# Shaping a minibinder for the UPF0102 protein F2814_03425

A binder at this site has to meet a mixed surface, where nonpolar side chains on helices and strands lie beside charged groups and a loop rich in lysine and asparagine. Covering a nonpolar group releases water favorably, while covering a polar one usually means replacing its hydrogen bonds. The target is the UPF0102 protein F2814_03425 from Actinomycetota, and the binder is a helical minibinder of 64 residues.

Target sequence: MPTVKKNNKVLGAFGEEVIVKELISKNFEIIERNWRIREGEIDIIALSPDGFFSFVEVKTRSSLAFGHPFEAITPVKAQRLQRLALAWLATHKCLGCDYRIDIAAVLIDSSGGFSTEYRVGVL

Starting binder: DNENEPIPRSEVIMLLKVIFKFFFGRPLSKKEQEEYLKDYKGDEITNGEMERIFARAYKRYKAQ

Folding the sequences together gives this model.
């Protein structure tokens, strides 16, 4: 496993800004960011141009080693994200609205650039 | 997650350059790099120190 620097708050904010700009470029509306309840948080909540909500988890890494910048989300974490998404929908009187859970990865490479990977509907 | 965890200075500089370029749309100058790192002279920088360096750039970004 490459070294992961995910606990840096500003590096996380950078990754979120990258993904927010990508979503806006694809005509998503950013509804809310960093929504938190006792059970956890959701990084980005966006409304697609097709009318469904995307609940997006963003993972930001830096690595100087050979390795994949993104790894599969565990079943436990996926279920927690789904519970958080349903809680948000309930709080906003939108139970029954179309939604999906998405994962985005931002990898900062040693050349001074970064790349993104975006996976839709991981549940 | 450990603020005392050491990170190579070269990695901290690389990360600062990436986030700065994204935030401000231009490369970090050598003078700016020295200013952000002026209080951190060793070959390694702790995770907590890196957080403080990056927070200065982020705070400036949010203020514009």
């Amino acid at each position: 496993m490459p070294t992961v620097k995910k606990n840096n708050k500003v590096l996380g904010a950078f990754g979120e800004e990258v993904i927010v700009k990508e979503l806006i470029s694809k005509n998503f509306e950013i509804i809310e960011r960093n929504w938190r309840i006792r059970e956890g948080e959701i990084d980005i909540i966006a409304l697609s141009p097709d009318g469904f909500f995307s609940f997006v988890e963003v993972k930001t890494r830096s690595s100087l080693a050979f390795g994949h910048p993104f790894e599969a989300i565990t079943p436990v974490k996926a279920q927690r994200l789904q519970r958080l998404a349903l809680a948000w929908l309930a709080t906003h009187k939108c139970l029954g609205c179309d939604y999906r859970i998405d994962i985005a990865a931002v990898l900062i490479d040693s050349s001074g650039g970064f790349s993104t990977e975006y996976r839709v509907g991981v549940l | 997650d450990n603020e005392n965890e050491p990170i190579p200075r070269s990695e901290v500089i690389m990360l600062l350059k990436v986030i700065f370029k994204f935030f401000f749309g231009r490369p970090l100058s050598k003078k700016e790099q020295e200013e952000y790192l002026k209080d951190y002279k060793g070959d390694e920088i702790t995770n907590g120190e890196m957080e403080r360096i990056f927070a200065r750039a982020y705070k400036r970004y949010k203020a514009q």

All structures and changes in binding here are computed, not measured. Each round makes one swap in the parent, meaning the best binder design so far.

## Round 1: aspartate 39 to asparagine

The binder's Asp39 lies in a loop and has no lasting contact with the target. This swap is expected to leave the complex about as stable as before. Asn39 also stays clear of the target, which probably explains why the lost charge matters little. The parent stays.

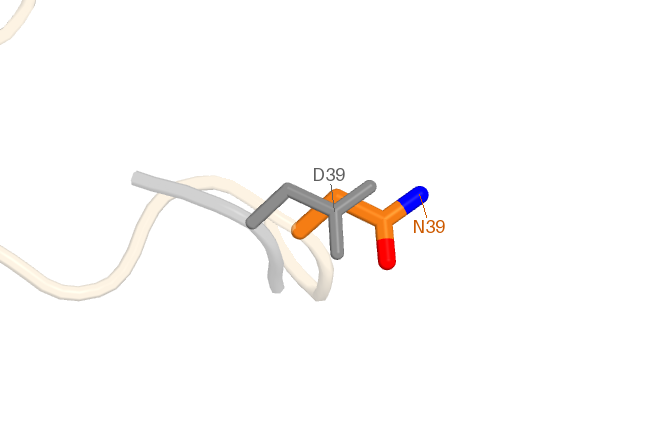
Aspartate 39 to asparagine, with the old side chain gray and the new one orange; target residues, blue in close-ups, are too distant to appear here. Each close-up shows one of several predicted models, with close polar atoms joined by dashes; a bond that most other predictions lack is treated as absent in the text.

## Round 2: glutamate 51 to phenylalanine

Glu51, on binder helix 3, rests against the target's Asn8 and Lys9, hydrogen bonding to Asn8 and the Lys9 backbone. The bottom line is poorer predicted binding, and the swap is dropped. The variant cannot be placed reliably on the target, but a phenyl ring cannot supply those hydrogen bonds, a likely cause of the loss.

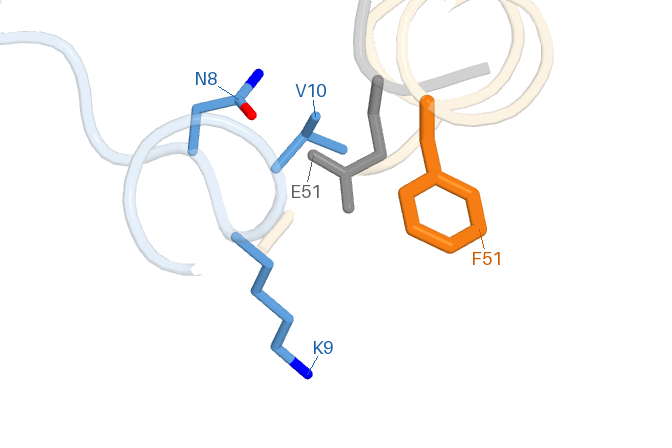
Glutamate 51 to phenylalanine, beside the target's Asn8, Lys9 and Val10.

## Round 3: isoleucine 19 to tyrosine

Ile19, on binder helix 1, leans on the target's Phe14. Once tyrosine is introduced, the design is predicted to be a weaker binder. Its position on the target becomes uncertain. Perhaps the rigid, hydroxyl-tipped ring fits badly in this nonpolar space. Ile19 stays.

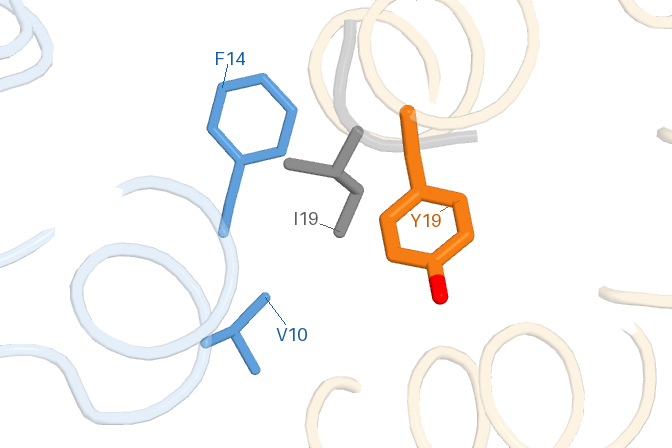
Isoleucine 19 to tyrosine, near the target's Val10 and Phe14.

## Round 4: aspartate 1 to arginine

Asp1, in the binder's opening loop, has no regular partner on the target. The variant's predicted affinity, set against the parent, comes out about even. Arg1 only grazes target Val4. Elsewhere, binder Met14 reaches target Leu64, and binder Ile19 and Phe54 reach target Leu11. These added contacts bring no clear benefit, and the swap is not kept.

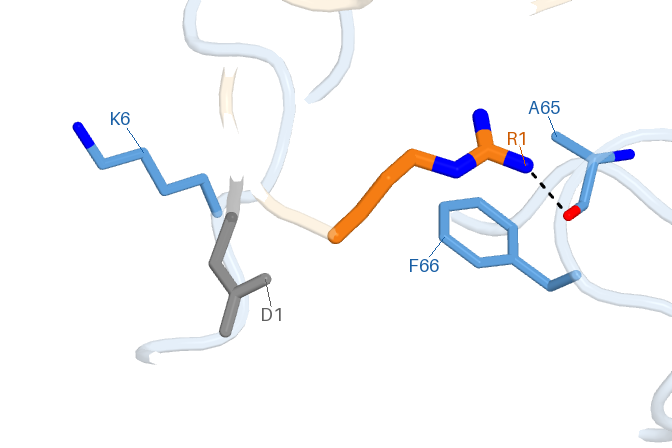
Aspartate 1 to arginine, with the old binder overlaid on the new pose and the target's Lys6, Ala65 and Phe66 drawn.

## Round 5: valine 18 to serine

Val18, on binder helix 1, nestles against the target's Phe14, Ile108 and Gly112. This swap is flagged as a predicted affinity loss and is discarded. No dependable model of the complex emerges. Serine, smaller and polar, probably covers this nonpolar patch poorly.

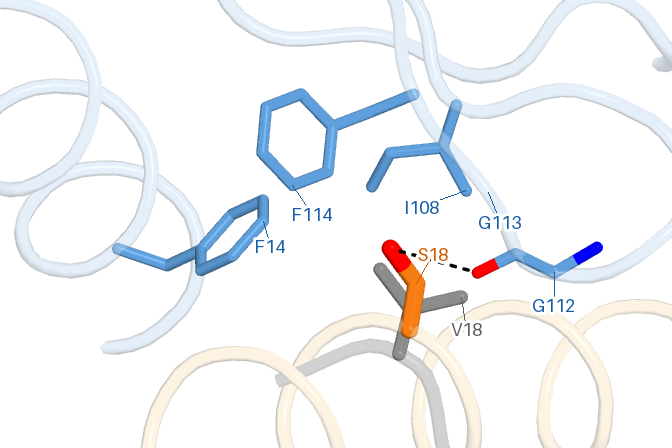
Valine 18 to serine, among the target's Phe14, Ile108, Gly112, Gly113 and Phe114.

## Round 6: glutamate 51 to leucine

The parent's Glu51 still hydrogen bonds to target Asn8 and the backbone of target Lys9. The computed verdict on binding is greatly worsened, so Glu51 stays. The leucine variant has no trustworthy placement. Since a smaller nonpolar residue loses as well as phenylalanine, the missing carboxylate is a likelier cause than ring bulk.

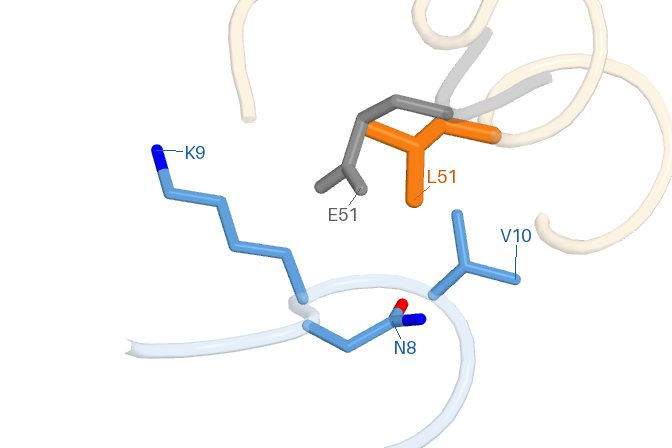
Glutamate 51 to leucine, beside the target's Asn8, Lys9 and Val10.

## Round 7: leucine 15 to tyrosine

Leu15, on binder helix 1, touches the target's Ile108. Tyrosine is expected to leave the strength of the complex essentially unchanged. Tyr15 keeps that contact and extends to target Val4 and Ser62, suggesting room for a ring but little reward for it. The parent keeps leucine.

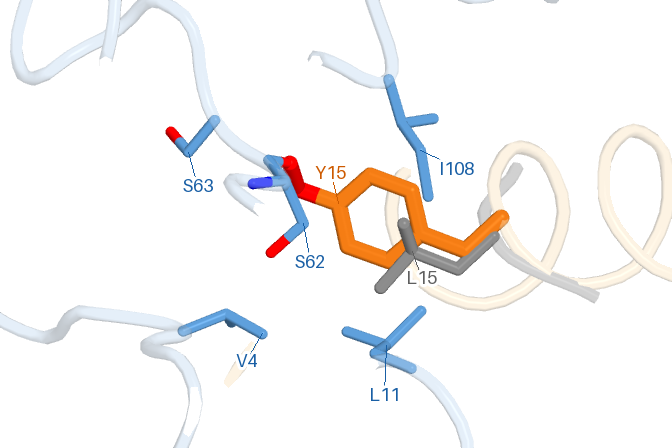
Leucine 15 to tyrosine, with the target's Val4, Leu11, Ser62, Ser63 and Ile108.

## Round 8: glutamate 35 to aspartate

Glu35, on binder helix 2, makes no sustained contact with the target. The bottom line is that predicted binding is unaffected. Asp35 keeps the charge and likewise lies off the interface, so the shortening probably goes unfelt. The parent is unchanged.

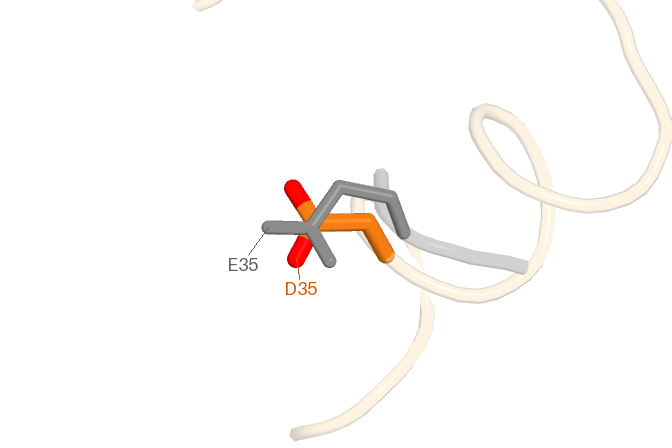
Glutamate 35 to aspartate, with no target residue near enough to draw.

## Round 9: asparagine 47 to alanine

Asn47, on binder helix 3, just brushes the target's Asn8. Once alanine is introduced, the design is predicted to be a much tighter binder, and it becomes the parent.

Ala47 has no persistent target contact. Binder Asp1 gains a hydrogen bond to target Asn7 and binder Phe54 meets target Leu11, while binder Tyr61 leaves target Glu17. These shifts do not readily explain so large a gain. Alanine favors helices much more than asparagine does, so it may steady helix 3, or it may leave the target loop more room.

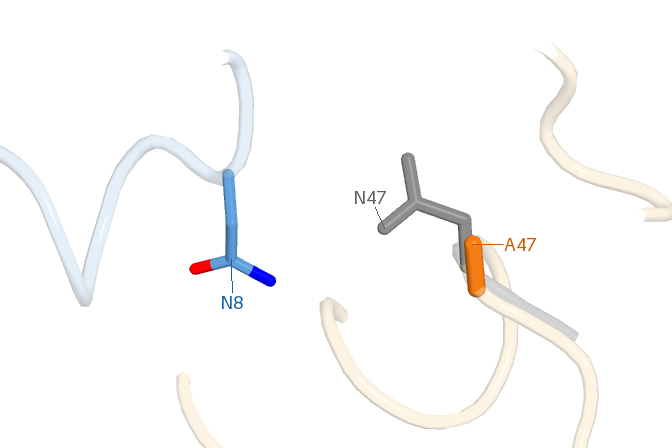
Asparagine 47 to alanine, next to the target's Asn8.

## Round 10: lysine 30 to glutamine

Lys30, on binder helix 2, has no consistent target partner. Set against the Ala47 parent, the variant's computed affinity comes out roughly even. Gln30 finds no partner either, so the charge here seems unimportant. Lys30 stays.

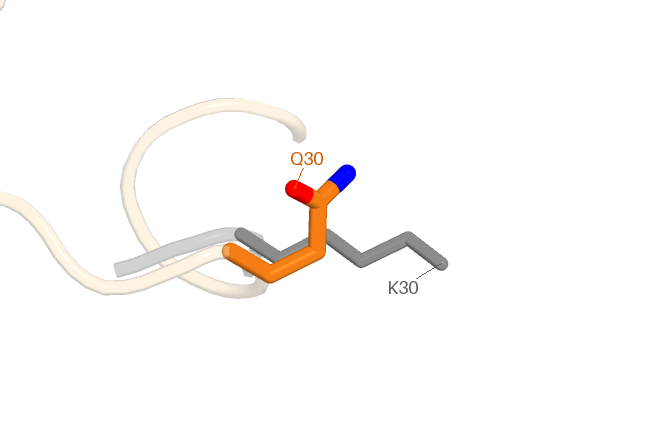
Lysine 30 to glutamine, with no target residue within drawing distance.

## Round 11: isoleucine 19 to methionine

Binder Ile19 still sits against target Phe14. This swap is flagged as making little difference to predicted affinity, and is not kept. Met19 spreads across target Val10, Leu11 and Phe14, while binder Asp1 loses its hydrogen bond to target Asn7. A flexible nonpolar chain apparently adapts to a space that tyrosine cannot.

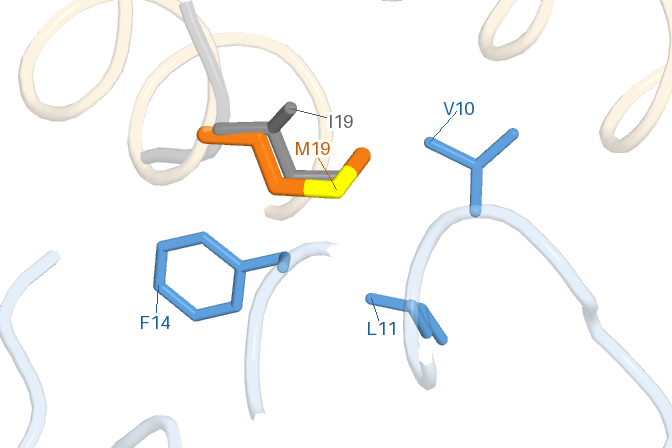
Isoleucine 19 to methionine, with the target's Val10, Leu11 and Phe14.

## Round 12: glutamate 51 to tyrosine

In the current parent, Glu51 lies against target Lys9 without its earlier hydrogen bonds. The verdict on predicted binding is sharply worsened, and the swap is dropped. The bound arrangement is unresolved. Those hydrogen bonds may therefore be only part of the story: all the replacements tried also remove a negative charge beside a lysine-rich loop.

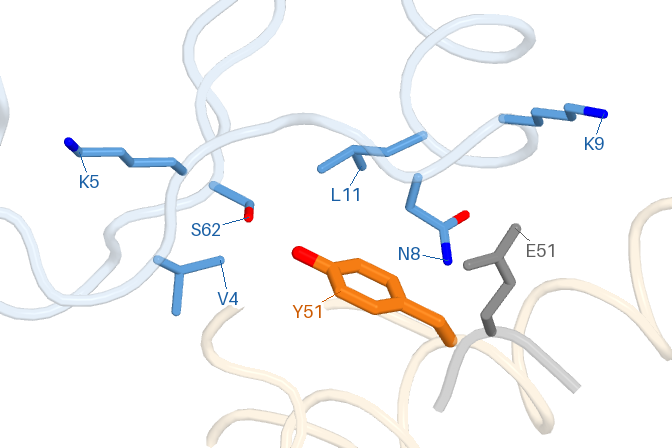
Glutamate 51 to tyrosine, with the target's Val4, Lys5, Asn8, Lys9, Leu11 and Ser62.

## Round 13: phenylalanine 22 to serine

Phe22, on binder helix 1, sits among the target's Phe14, Glu17, Val18, Lys21 and Phe114. Serine is expected to weaken the complex greatly. The variant finds no convincing position, plausibly because a small polar group leaves the ring's pocket empty. Phe22 stays.

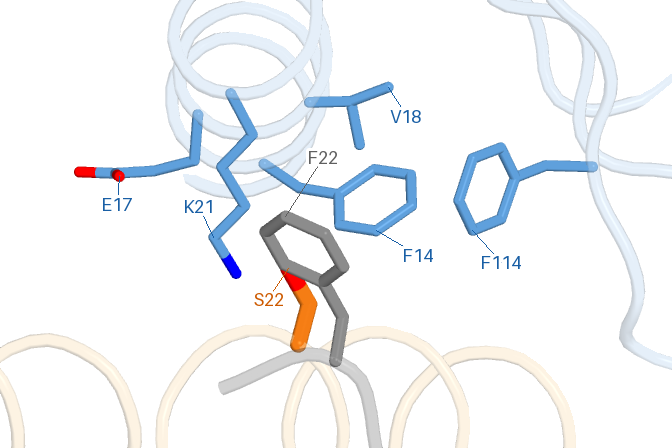
Phenylalanine 22 to serine, among the target's Phe14, Glu17, Val18, Lys21 and Phe114.

## Round 14: leucine 15 to alanine

The parent's Leu15 now contacts target Ser62 as well as Ile108. The bottom line is poorer modelled binding, so leucine is retained. Ala15 scarcely reaches target Ile108. Binder Val18 picks up target Gly113 and Phe114, and binder Ile19 picks up target Ile108, but binder Asp1 and Phe54 lose target Asn7 and Leu11, respectively. With tyrosine tolerated, position 15 seems to need enough length to cover Ile108.

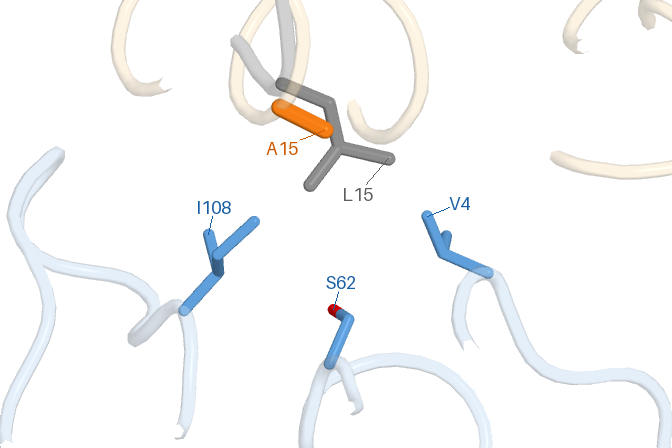
Leucine 15 to alanine, near the target's Val4, Ser62 and Ile108.

## Round 15: phenylalanine 22 to tryptophan

Binder Phe22 bridges the target helix bearing Phe14 and the strand bearing Phe114. With tryptophan introduced, the design is predicted to bind neither more tightly nor more weakly. Trp22 keeps the ring's contacts except target Glu17, and binder Phe23 gains target Val10. The pocket appears to accept a larger aromatic, but the parent stays.

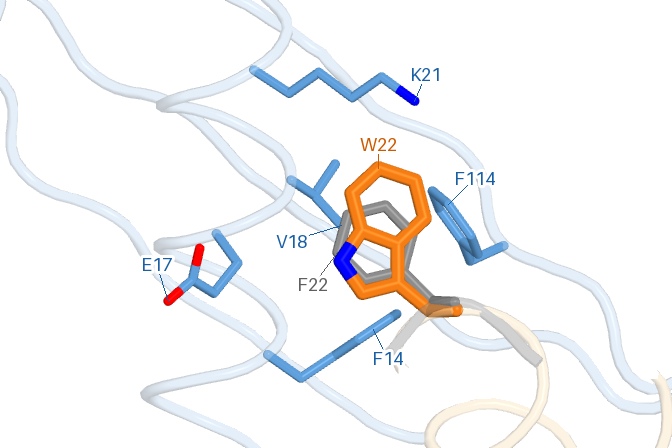
Phenylalanine 22 to tryptophan, among the target's Phe14, Glu17, Val18, Lys21 and Phe114.

## Round 16: phenylalanine 22 to isoleucine

The same binder ring, spanning target helix and strand, now gives way to a branched aliphatic chain. Predicted affinity comes out far behind the parent's, and the swap is discarded. Ile22 touches only target Gly113 and Phe114, abandoning the helix. Despite some new contacts elsewhere, binder Met14 loses target Gly112 and binder Val18 loses target Phe14. Alongside serine and tryptophan, this suggests that being nonpolar is not enough and a broad ring is needed.

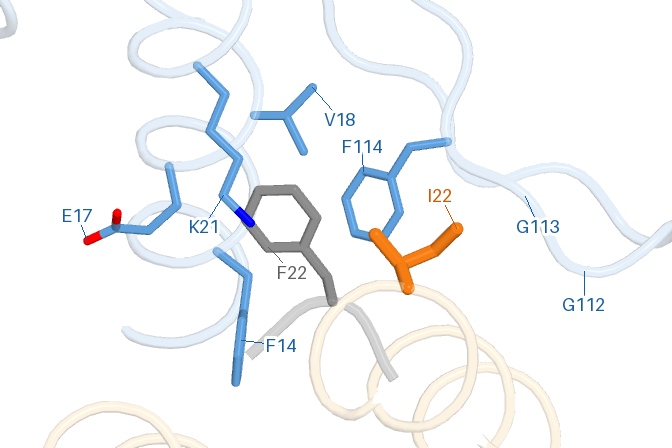
Phenylalanine 22 to isoleucine, with target residues including Phe14, Val18, Gly113 and Phe114.

## Round 17: methionine 50 to lysine

Met50, on binder helix 3, rests against the target's Val4. This swap is flagged as a predicted affinity gain and is carried forward. Lys50 hydrogen bonds to target Asn8 and the backbone of target Asn7. Binder Ala47 now touches that Asn7, and binder Asp1 meets target Lys5 and hydrogen bonds to the Lys6 backbone, while binder Phe54 loses target Leu11. A long hydrogen bond donor probably suits this loop's carbonyl oxygens, despite the positive charges nearby.

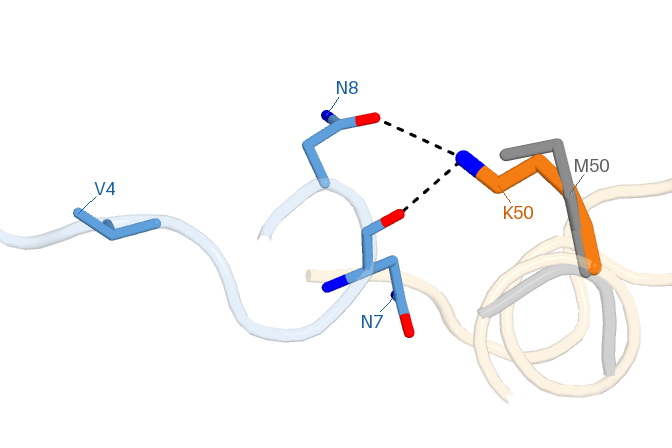
Methionine 50 to lysine, beside the target's Val4, Asn7 and Asn8.

## The design with both retained swaps

The best design combines asparagine 47 to alanine with methionine 50 to lysine, and is predicted to bind far better than the starting binder. Its interface is modelled with confidence.

Final binder: DNENEPIPRSEVIMLLKVIFKFFFGRPLSKKEQEEYLKDYKGDEITAGEKERIFARAYKRYKAQ

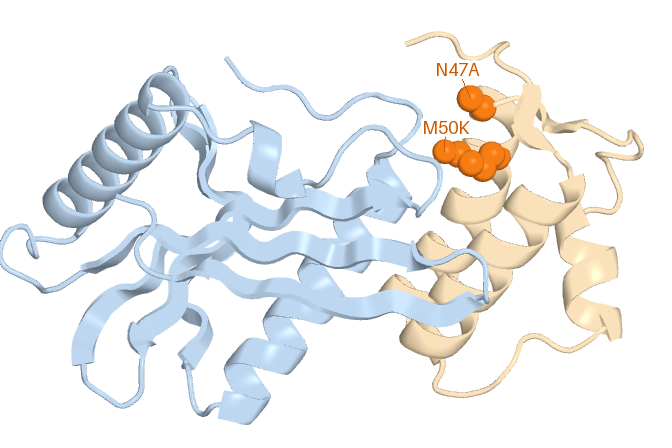
The whole final complex, with the target pale blue, the binder pale orange and the binder's changed side chains, Ala47 and Lys50, as orange spheres.

## What this target wants

On binder helix 1, the predictions favor a nonpolar face covering the target's Phe14, Ile108 and Phe114. They call for an aromatic ring at position 22, valine over serine at 18, an aliphatic chain such as isoleucine or methionine at 19, and the reach of leucine or tyrosine at 15. Binder Met14 and Phe23 extend this face, and Phe54, Tyr58 and Tyr61 line the target helix, though none of these is varied.

On binder helix 3, facing the target's polar loop, the predictions favor a small helix former at 47, lysine at 50 and glutamate at 51, which in the final model hydrogen bonds to the backbone of target Lys9 and Val10.

They argue against putting leucine or an aromatic residue at binder position 51, removing the ring at 22, trimming 15 to alanine, or placing serine at 18 or tyrosine at 19. Conservative swaps away from the interface change little, and extra contacts alone do not ensure better predicted binding.